Nanobody mutants against a Nocardia acyl carrier protein

A serine at the head of a helix, where acyl carrier proteins typically attach their phosphopantetheine arm, marks this site on the acyl carrier protein of Nocardia tengchongensis. Every structure and outcome here is a model's prediction, with nothing measured at the bench.

Target: MIAESVAAETVTRHLGAVLGIDPAAIDPGAALVALPGAESLRLMESLVRIEDELGVELIAQDEQLLMVRTVGDLVGLVVRTGAPA

Starting nanobody: QVQLVESGGGSVQAGGSLRLSCVASGDTHAGHLLGWFRQAPGKEREGVAALDKDDGDEYYADSVKGRFTVSLDNAKNTVYLQMNSLKPEDTALYYCAAWKMAPEDNQFIFLARYWGQGTQVTVSA

Backbone model:
């Protein structure tokens, strides 16, 4: 199980590193598309880095509909994906 | 589902050029973003370049701007990465990727992501 505090730290660290913004300044309520520097390649890279570090699969290879709007939504997804059923 | 097959990797001396190819087959409408990631041993997997085939927008990592060019042969669903002025730091396993993101009213819908098996690029000093 991945603790919420670990998920939040990991998500904001990779978003910050890839987008070039201070992780401490990332508001959990912020929309991912509205973060400074956000664009399709950088957002996908951020997701890939989170997956690689935590050993989770946030985006499956098959068609899956994932609705993730905010940084907090992404943190919640990481917590749920790492939790036992 | 989409299959991605990379080719064109190899060894080259610094300053040289290589062109990578990635042929997409299957349901090629499953991803409108086509691009390249790379990973060197002990390093983060990083985005290199991508092309949005719906509007032609191109994206590049800062480290490759001016040296690498992504392009698409839409009739063959083949994305290319032209790599010029190669440096030893470009040594990595290069992956083709296809994905779909549907931003609407500040909302992402992550529908699919597919990877190729990777092709090795090695740049000697």
């Amino acid at each position: 199980m991945i603790a919420e505090s670990v998920a939040a730290e990991t998500v904001t660290r990779h978003l910050g590193a890839v987008l070039g913004i201070d992780p401490a300044a990332i508001d959990p309520g912020a929309a991912l598309v509205a973060l400074p520097g956000a664009e399709s390649l950088r957002l996908m890279e951020s997701l890939v880095r989170i997956e690689d570090e935590l050993g989770v699969e946030l985006i499956a290879q098959d068609e899956q509909l994932l609705m993730v709007r905010t940084v907090g939504d992404l943190v919640g997804l990481v917590v749920r994906t790492g939790a036992p059923a | 589902q989409v299959q991605l097959v990379e080719s064109g990797g190899g060894s080259v001396q610094a300053g040289g050029s290589l062109r990578l190819s990635c042929v997409a087959s299957g349901d090629t409408h499953a991803g409108h973003l086509l691009g390249w990631f790379r990973q060197a041993p002990g390093k983060e997997r990083e985005g290199v370049a991508a092309l949005d085939k719906d509007d032609g927008d191109e994206y590049y990592a800062d480290s490759v701007k001016g040296r690498f060019t992504v392009s698409l042969d839409n009739a063959k669903n083949t994305v290319y990465l032209q790599m010029n002025s190669l440096k030893p730091e470009d040594t990595a396993l290069y992956y083709c990727a296809a994905w779909k993101m549907a931003p609407e009213d500040n909302q992402f819908i992550f529908l699919a992501r597919y990877w190729g098996q990777g092709t090795q690029v090695t740049v000697s000093a």

The serine is target Ser40. Numbering runs sequentially along each chain, without an antibody scheme. Each mutant is built on and compared with the template, the best binder so far.

The first mutant carries W99G and F110G, both in CDR3. Trp99 rests on target Leu41 and Met44, and Phe110 on target Leu66. According to the prediction, the pair makes the binder far worse at holding the target. No reliable pose emerges, probably because glycine leaves hydrophobic surface uncovered and loosens the loop.

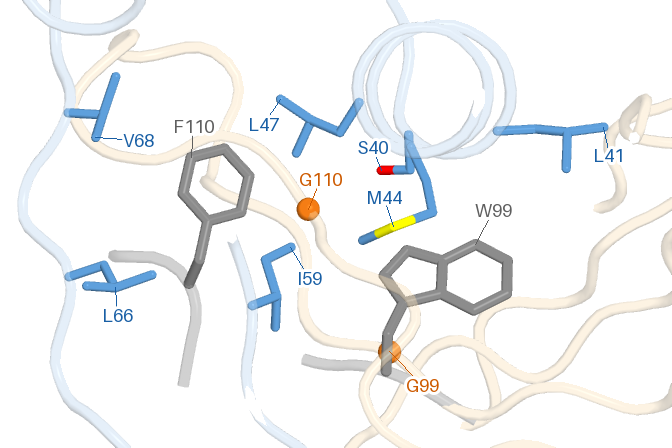
W99G and F110G laid onto the earlier pose near target Leu41, Met44 and Leu66, with old side chains gray, new ones orange and target residues blue. Here and below, any dashes link polar atoms that lie close in one sampled model; some don't hold up in repeat predictions, and the text doesn't count them.

Next come D27E in CDR1 and N106G in CDR3. Asp27 sits near the like-charged target Glu63, and Asn106 touches target Val33. The verdict on this variant: weaker predicted binding. Glu27 finds no lasting partner and Gly106 only grazes target Val33 and Arg69, so lost packing or added flexibility may be the cost.

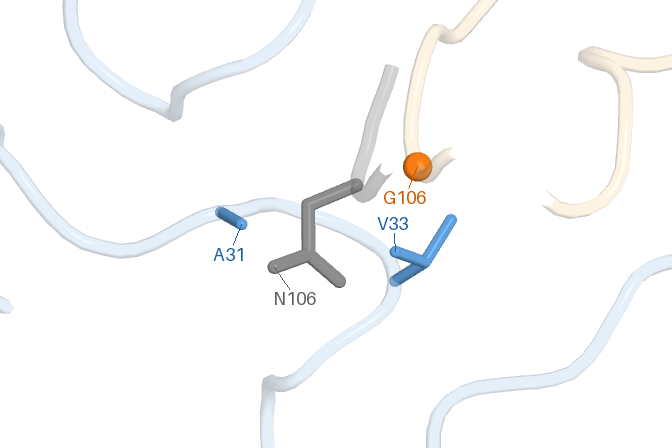
N106G beside target Ala31 and Val33.

N106Q and F110L alter the CDR3 residues touching target Val33 and Leu66. They render the binder neither more nor less potent in the model. Gln106 reaches target Arg69, while Leu110 meets target Met44 and Ile59 and forms a backbone hydrogen bond with Ala60. The new contacts apparently offset the old.

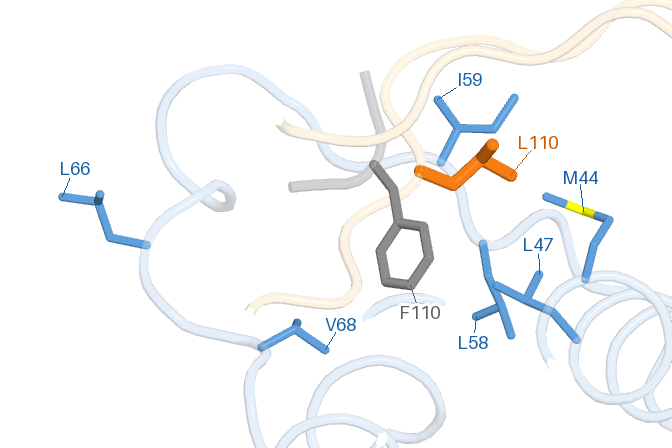
F110L among target Met44, Ile59 and Leu66.

L111G and A112K change neighbors in CDR3. Leu111 lies against target Leu65, and Ala112 skims the target loop from Ile59 to Gln64. The prediction has the binder holding the target better, and this mutant becomes the template. Gly111 hardly reaches target Leu65, but Lys112 leans on target Ile59, binder Met101 gains target Met44, and binder Phe108 gains target Leu47 and Val68. Glycine may let the loop settle, and lysine suits the acidic surroundings, though their effects cannot be separated.

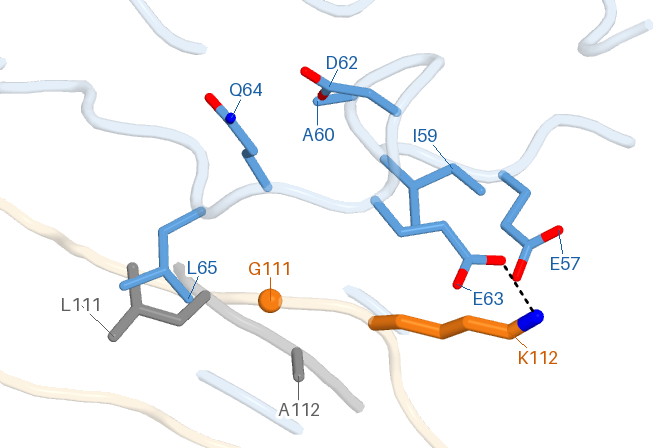
L111G and A112K near target Ile59, Asp62 and Leu65.

A50P in CDR2 is paired with K112R. Ala50 touches target Leu41, and Lys112 target Ile59. This variant is predicted to bind far worse. Pro50 keeps its contact, but Arg112 only brushes target Glu63, and binder Leu33 and Tyr59 lose target Ser40. Proline may distort its strand, or arginine may fit poorly.

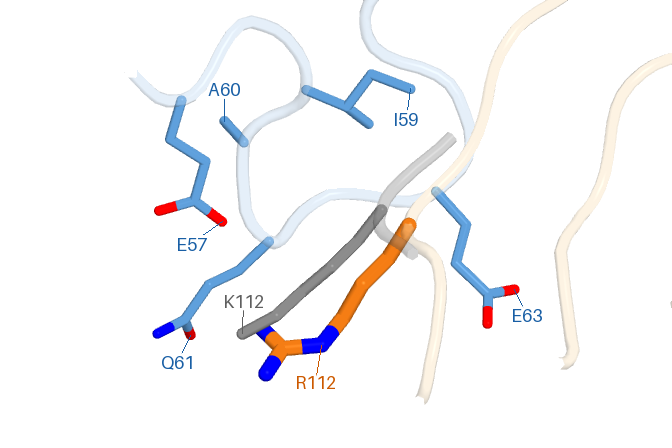
K112R near target Ile59 and Glu63.

Y59Q and W99Y follow. In CDR2, Tyr59 covers target Glu39, Ser40 and Leu41, while Trp99 touches target Met44. The mutations leave modelled potency about the same. Gln59 hydrogen-bonds to target Ser40 and the Leu41 backbone, perhaps offsetting lost packing nearby, and Tyr99 keeps a ring on target Met44.

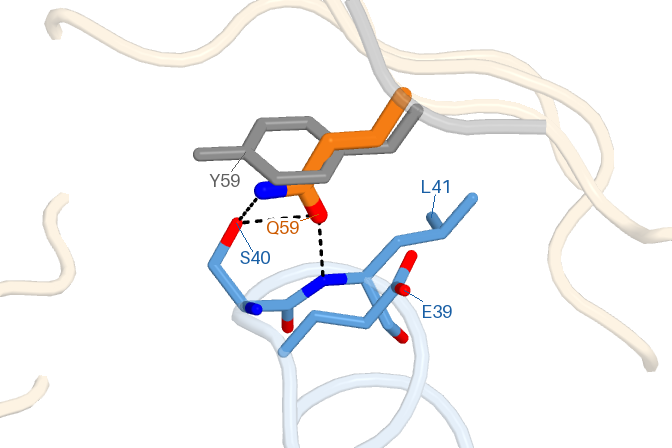
Y59Q beside target Glu39, Ser40 and Leu41.

F108Y and F110M change CDR3 residues whose backbones hydrogen-bond to the target strand at Val68 and Leu66, respectively. Phe108 also contacts target Leu32, Leu43 and Leu47, and Phe110 target Leu47. By the prediction, the binder holds no better or worse. Tyr108 shifts toward target Val33 and Met110 covers target Leu47 and Val68. Both backbone bonds survive, which may explain the tolerance.

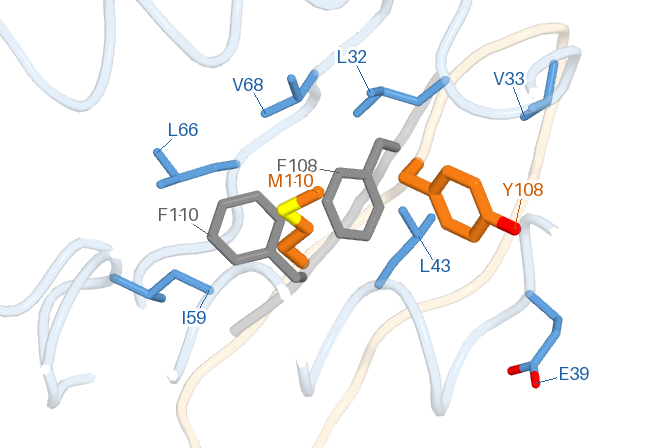
F108Y and F110M among target Leu32, Val33, Leu43, Leu66 and Val68.

Y59W enlarges the ring over target Glu39 to Leu41, and R113E reverses a CDR3 charge that pairs with target Glu51. The result is about the same predicted binding. Trp59 keeps the old contacts. Glu113 still touches target Met44 but faces a like charge, possibly balanced by a new salt bridge from binder Lys112 to target Glu57.

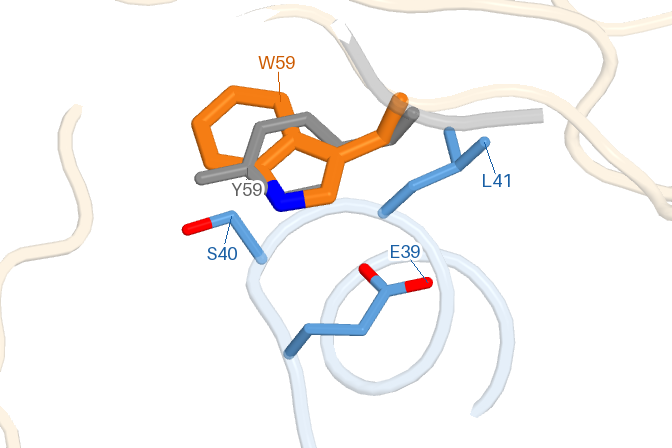
Y59W beside target Glu39, Ser40 and Leu41.

I109Y and G111L come next in CDR3. Ile109 lies across target Leu65 and Met67, and Gly111 scarcely meets target Leu65. The pair renders the binder less potent in the model. Leu111 regains target Leu65, but Tyr109 only skims the strand and binder Phe108 loses target Leu47. Added bulk may unseat the loop.

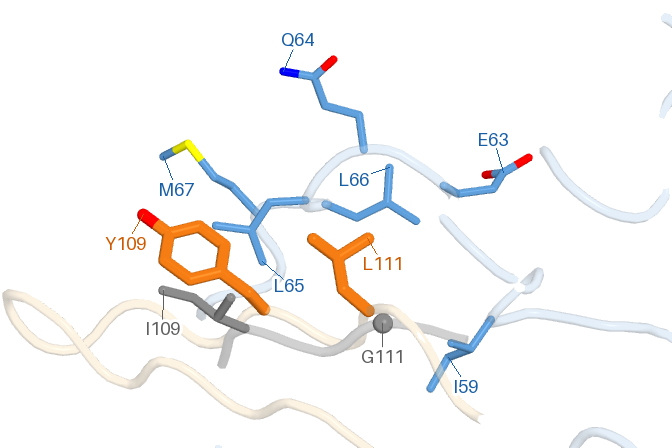
I109Y and G111L near target Leu65, Leu66 and Met67.

Y59W returns, now with K112A. Tyr59 covers target Glu39 to Leu41, and Lys112 touches target Ile59. According to the prediction, the binder holds the target worse. Trp59 again keeps its contacts, while Ala112 makes only glancing ones. Since Y59W was tolerated alongside R113E, losing lysine's reach and charge is the likelier cause.

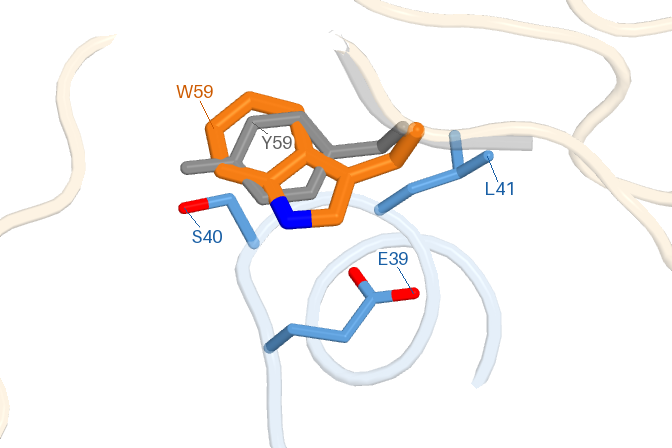
Y59W over target Glu39, Ser40 and Leu41.

L33K in CDR1 and Y59K replace residues that both touch target Ser40. This variant is expected to bind about as well as the template. Lys33 largely withdraws, while Lys59 stays on target Glu39 and Leu41, its long chain perhaps substituting for the ring.

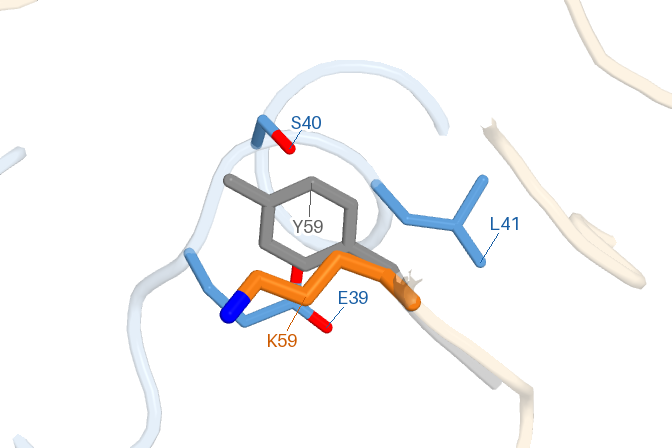
Y59K beside target Glu39, Ser40 and Leu41.

L33N and K112H alter the contacts with target Ser40 and Ile59, respectively. Computed potency neither rises nor falls. Asn33 hydrogen-bonds to target Ser40, and His112 bonds to the target Glu63 backbone and touches Leu65. These gains may balance binder Phe108 losing its packing with target Leu47 and Val68.

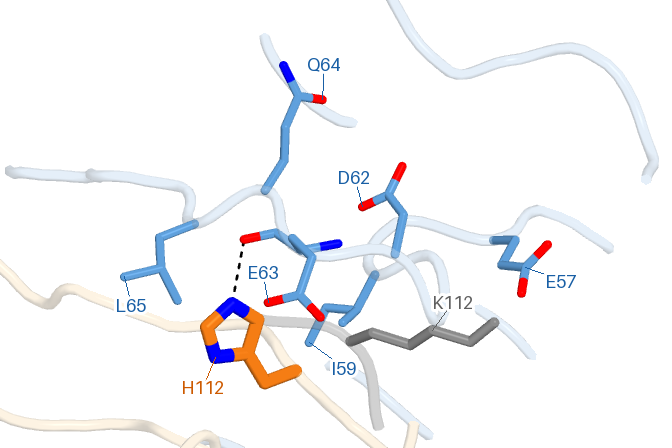
K112H near target Ile59, Glu63 and Leu65.

N106L and Q107Y sit in CDR3, where Asn106 grazes target Ala31, Val33 and Arg69, and Gln107 lies along target Arg69. The predicted hold is no better or worse. Leu106 settles on target Val33 and Tyr107 spans target Met67 and Arg69, but these contacts may be too peripheral to matter.

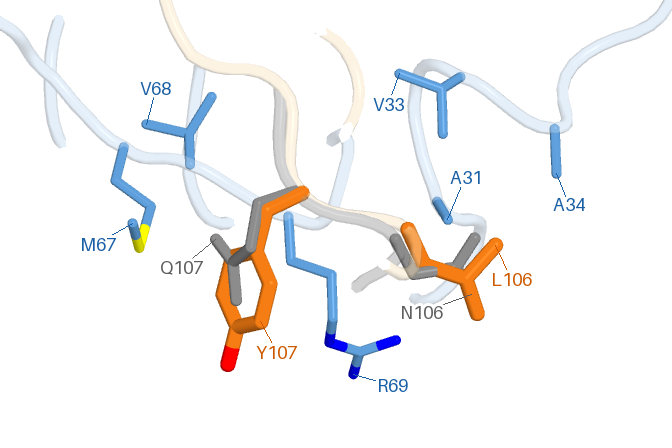
N106L and Q107Y near target Val33, Met67 and Arg69.

Y59F removes a hydroxyl from the ring over target Glu39 to Leu41, and F108L shrinks the side chain among target Leu32, Leu43, Leu47 and Val68. This variant is predicted to bind better and becomes the template. Phe59 keeps its contacts. Leu108 retains the backbone bond and touches target Leu32, Val33 and Leu43, while binder Phe110 gains target Val68. Leucine may leave that neighbor more room, though Y59F could also contribute.

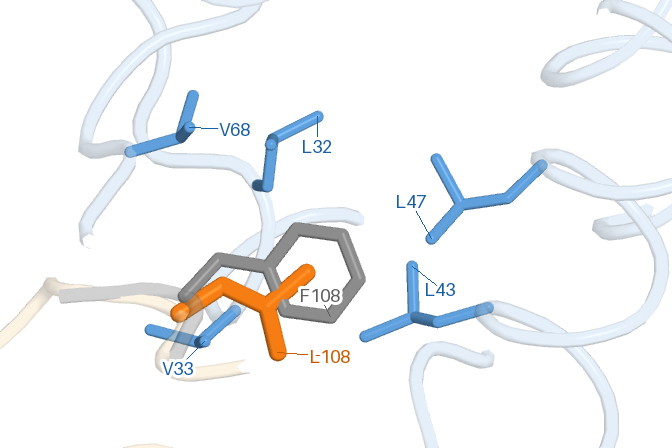
F108L among target Leu32, Val33, Leu43, Leu47 and Val68.

K100R and F110L are both in CDR3. Lys100 just reaches target Leu65, and Phe110 nestles among target Leu47, Ile59, Leu66 and Val68. They render the binder less potent in the model. Arg100 meets target Leu65, but Leu110 gives up packing with target Leu66 and Val68, and binder Gln107 and Ile109 lose target Met67. F110L was tolerated earlier, so either it fills too little space beside Leu108 or arginine disturbs the loop.

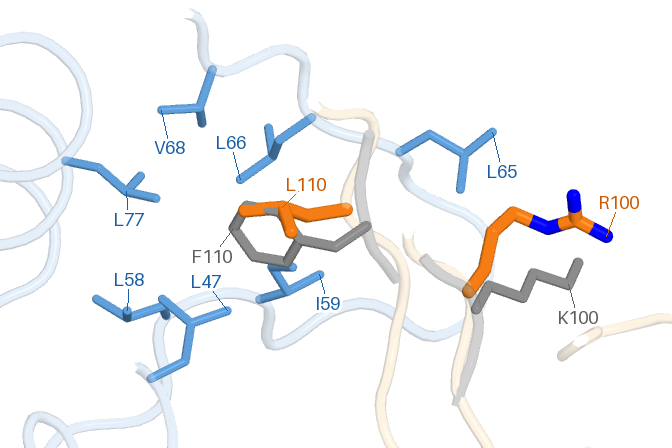
K100R and F110L near target Leu47, Ile59, Leu65 and Val68.

L33T and K100F replace the leucine on target Ser40 and the lysine near target Leu65. The prediction shows about the same hold. Thr33 retreats, Phe100 lies on target Leu65 and binder Trp99 hydrogen-bonds to target Ser40, apparently an even trade.

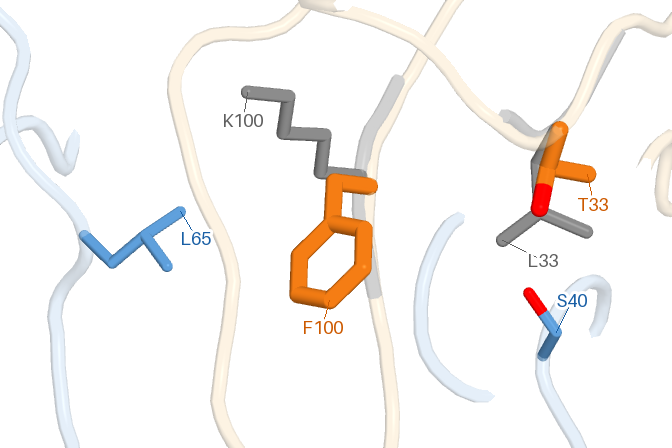
L33T and K100F with target Ser40 and Leu65.

A50V is paired with R113W. Ala50 now only brushes target Leu41, and Arg113 touches target Met44 and pairs with Glu51. This variant is predicted to bind far worse. The pose changes, with Val50 on target Leu41 and Trp113 on target Met44 and Ile59. The salt bridge is gone, but R113E was tolerated, so crowding at either position seems more likely.

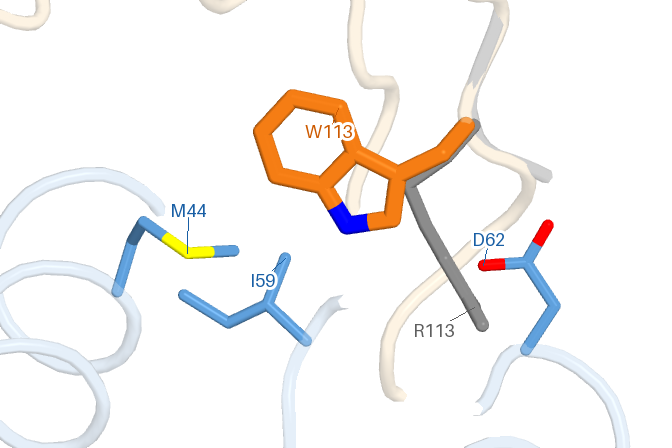
R113W near target Met44, Ile59 and Asp62, with the old binder laid onto the new pose.

The best design carries Y59F, F108L, L111G and A112K. It is predicted to bind far better than the start, with a confidently modelled interface.

Final nanobody: QVQLVESGGGSVQAGGSLRLSCVASGDTHAGHLLGWFRQAPGKEREGVAALDKDDGDEFYADSVKGRFTVSLDNAKNTVYLQMNSLKPEDTALYYCAAWKMAPEDNQLIFGKRYWGQGTQVTVSA

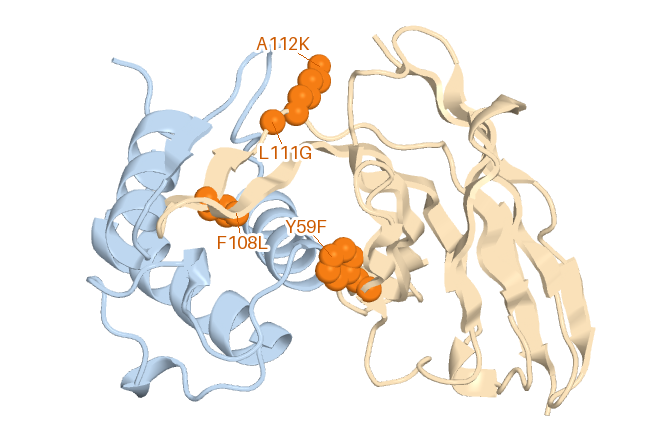
The final complex, with the target pale blue, the binder pale orange and side chains that differ from the start as orange spheres.

The predictions favor a CDR3 that pairs its backbone with target Leu66 and Val68 and fills the adjoining hydrophobic surface, using binder Leu108, Ile109 and Phe110. They favor glycine at binder 111 and a long polar residue at 112, where the final lysine pairs with target Asp62. An aromatic at binder 99 covers target Leu41 and Met44, joined by framework Phe37. Binder Arg45 and Asp62 add salt bridges to target Asp52 and Arg42, though these framework positions go untested.

Phenylalanine serves at binder 59, but that position and 33 accept varied chemistry around target Ser40. The predictions disfavor glycines at binder 99 and 110, extra bulk at 109 and 111, alanine or possibly arginine at 112, proline or valine at 50, and tryptophan at 113. Because mutations come in pairs, each warning about a single position remains an inference.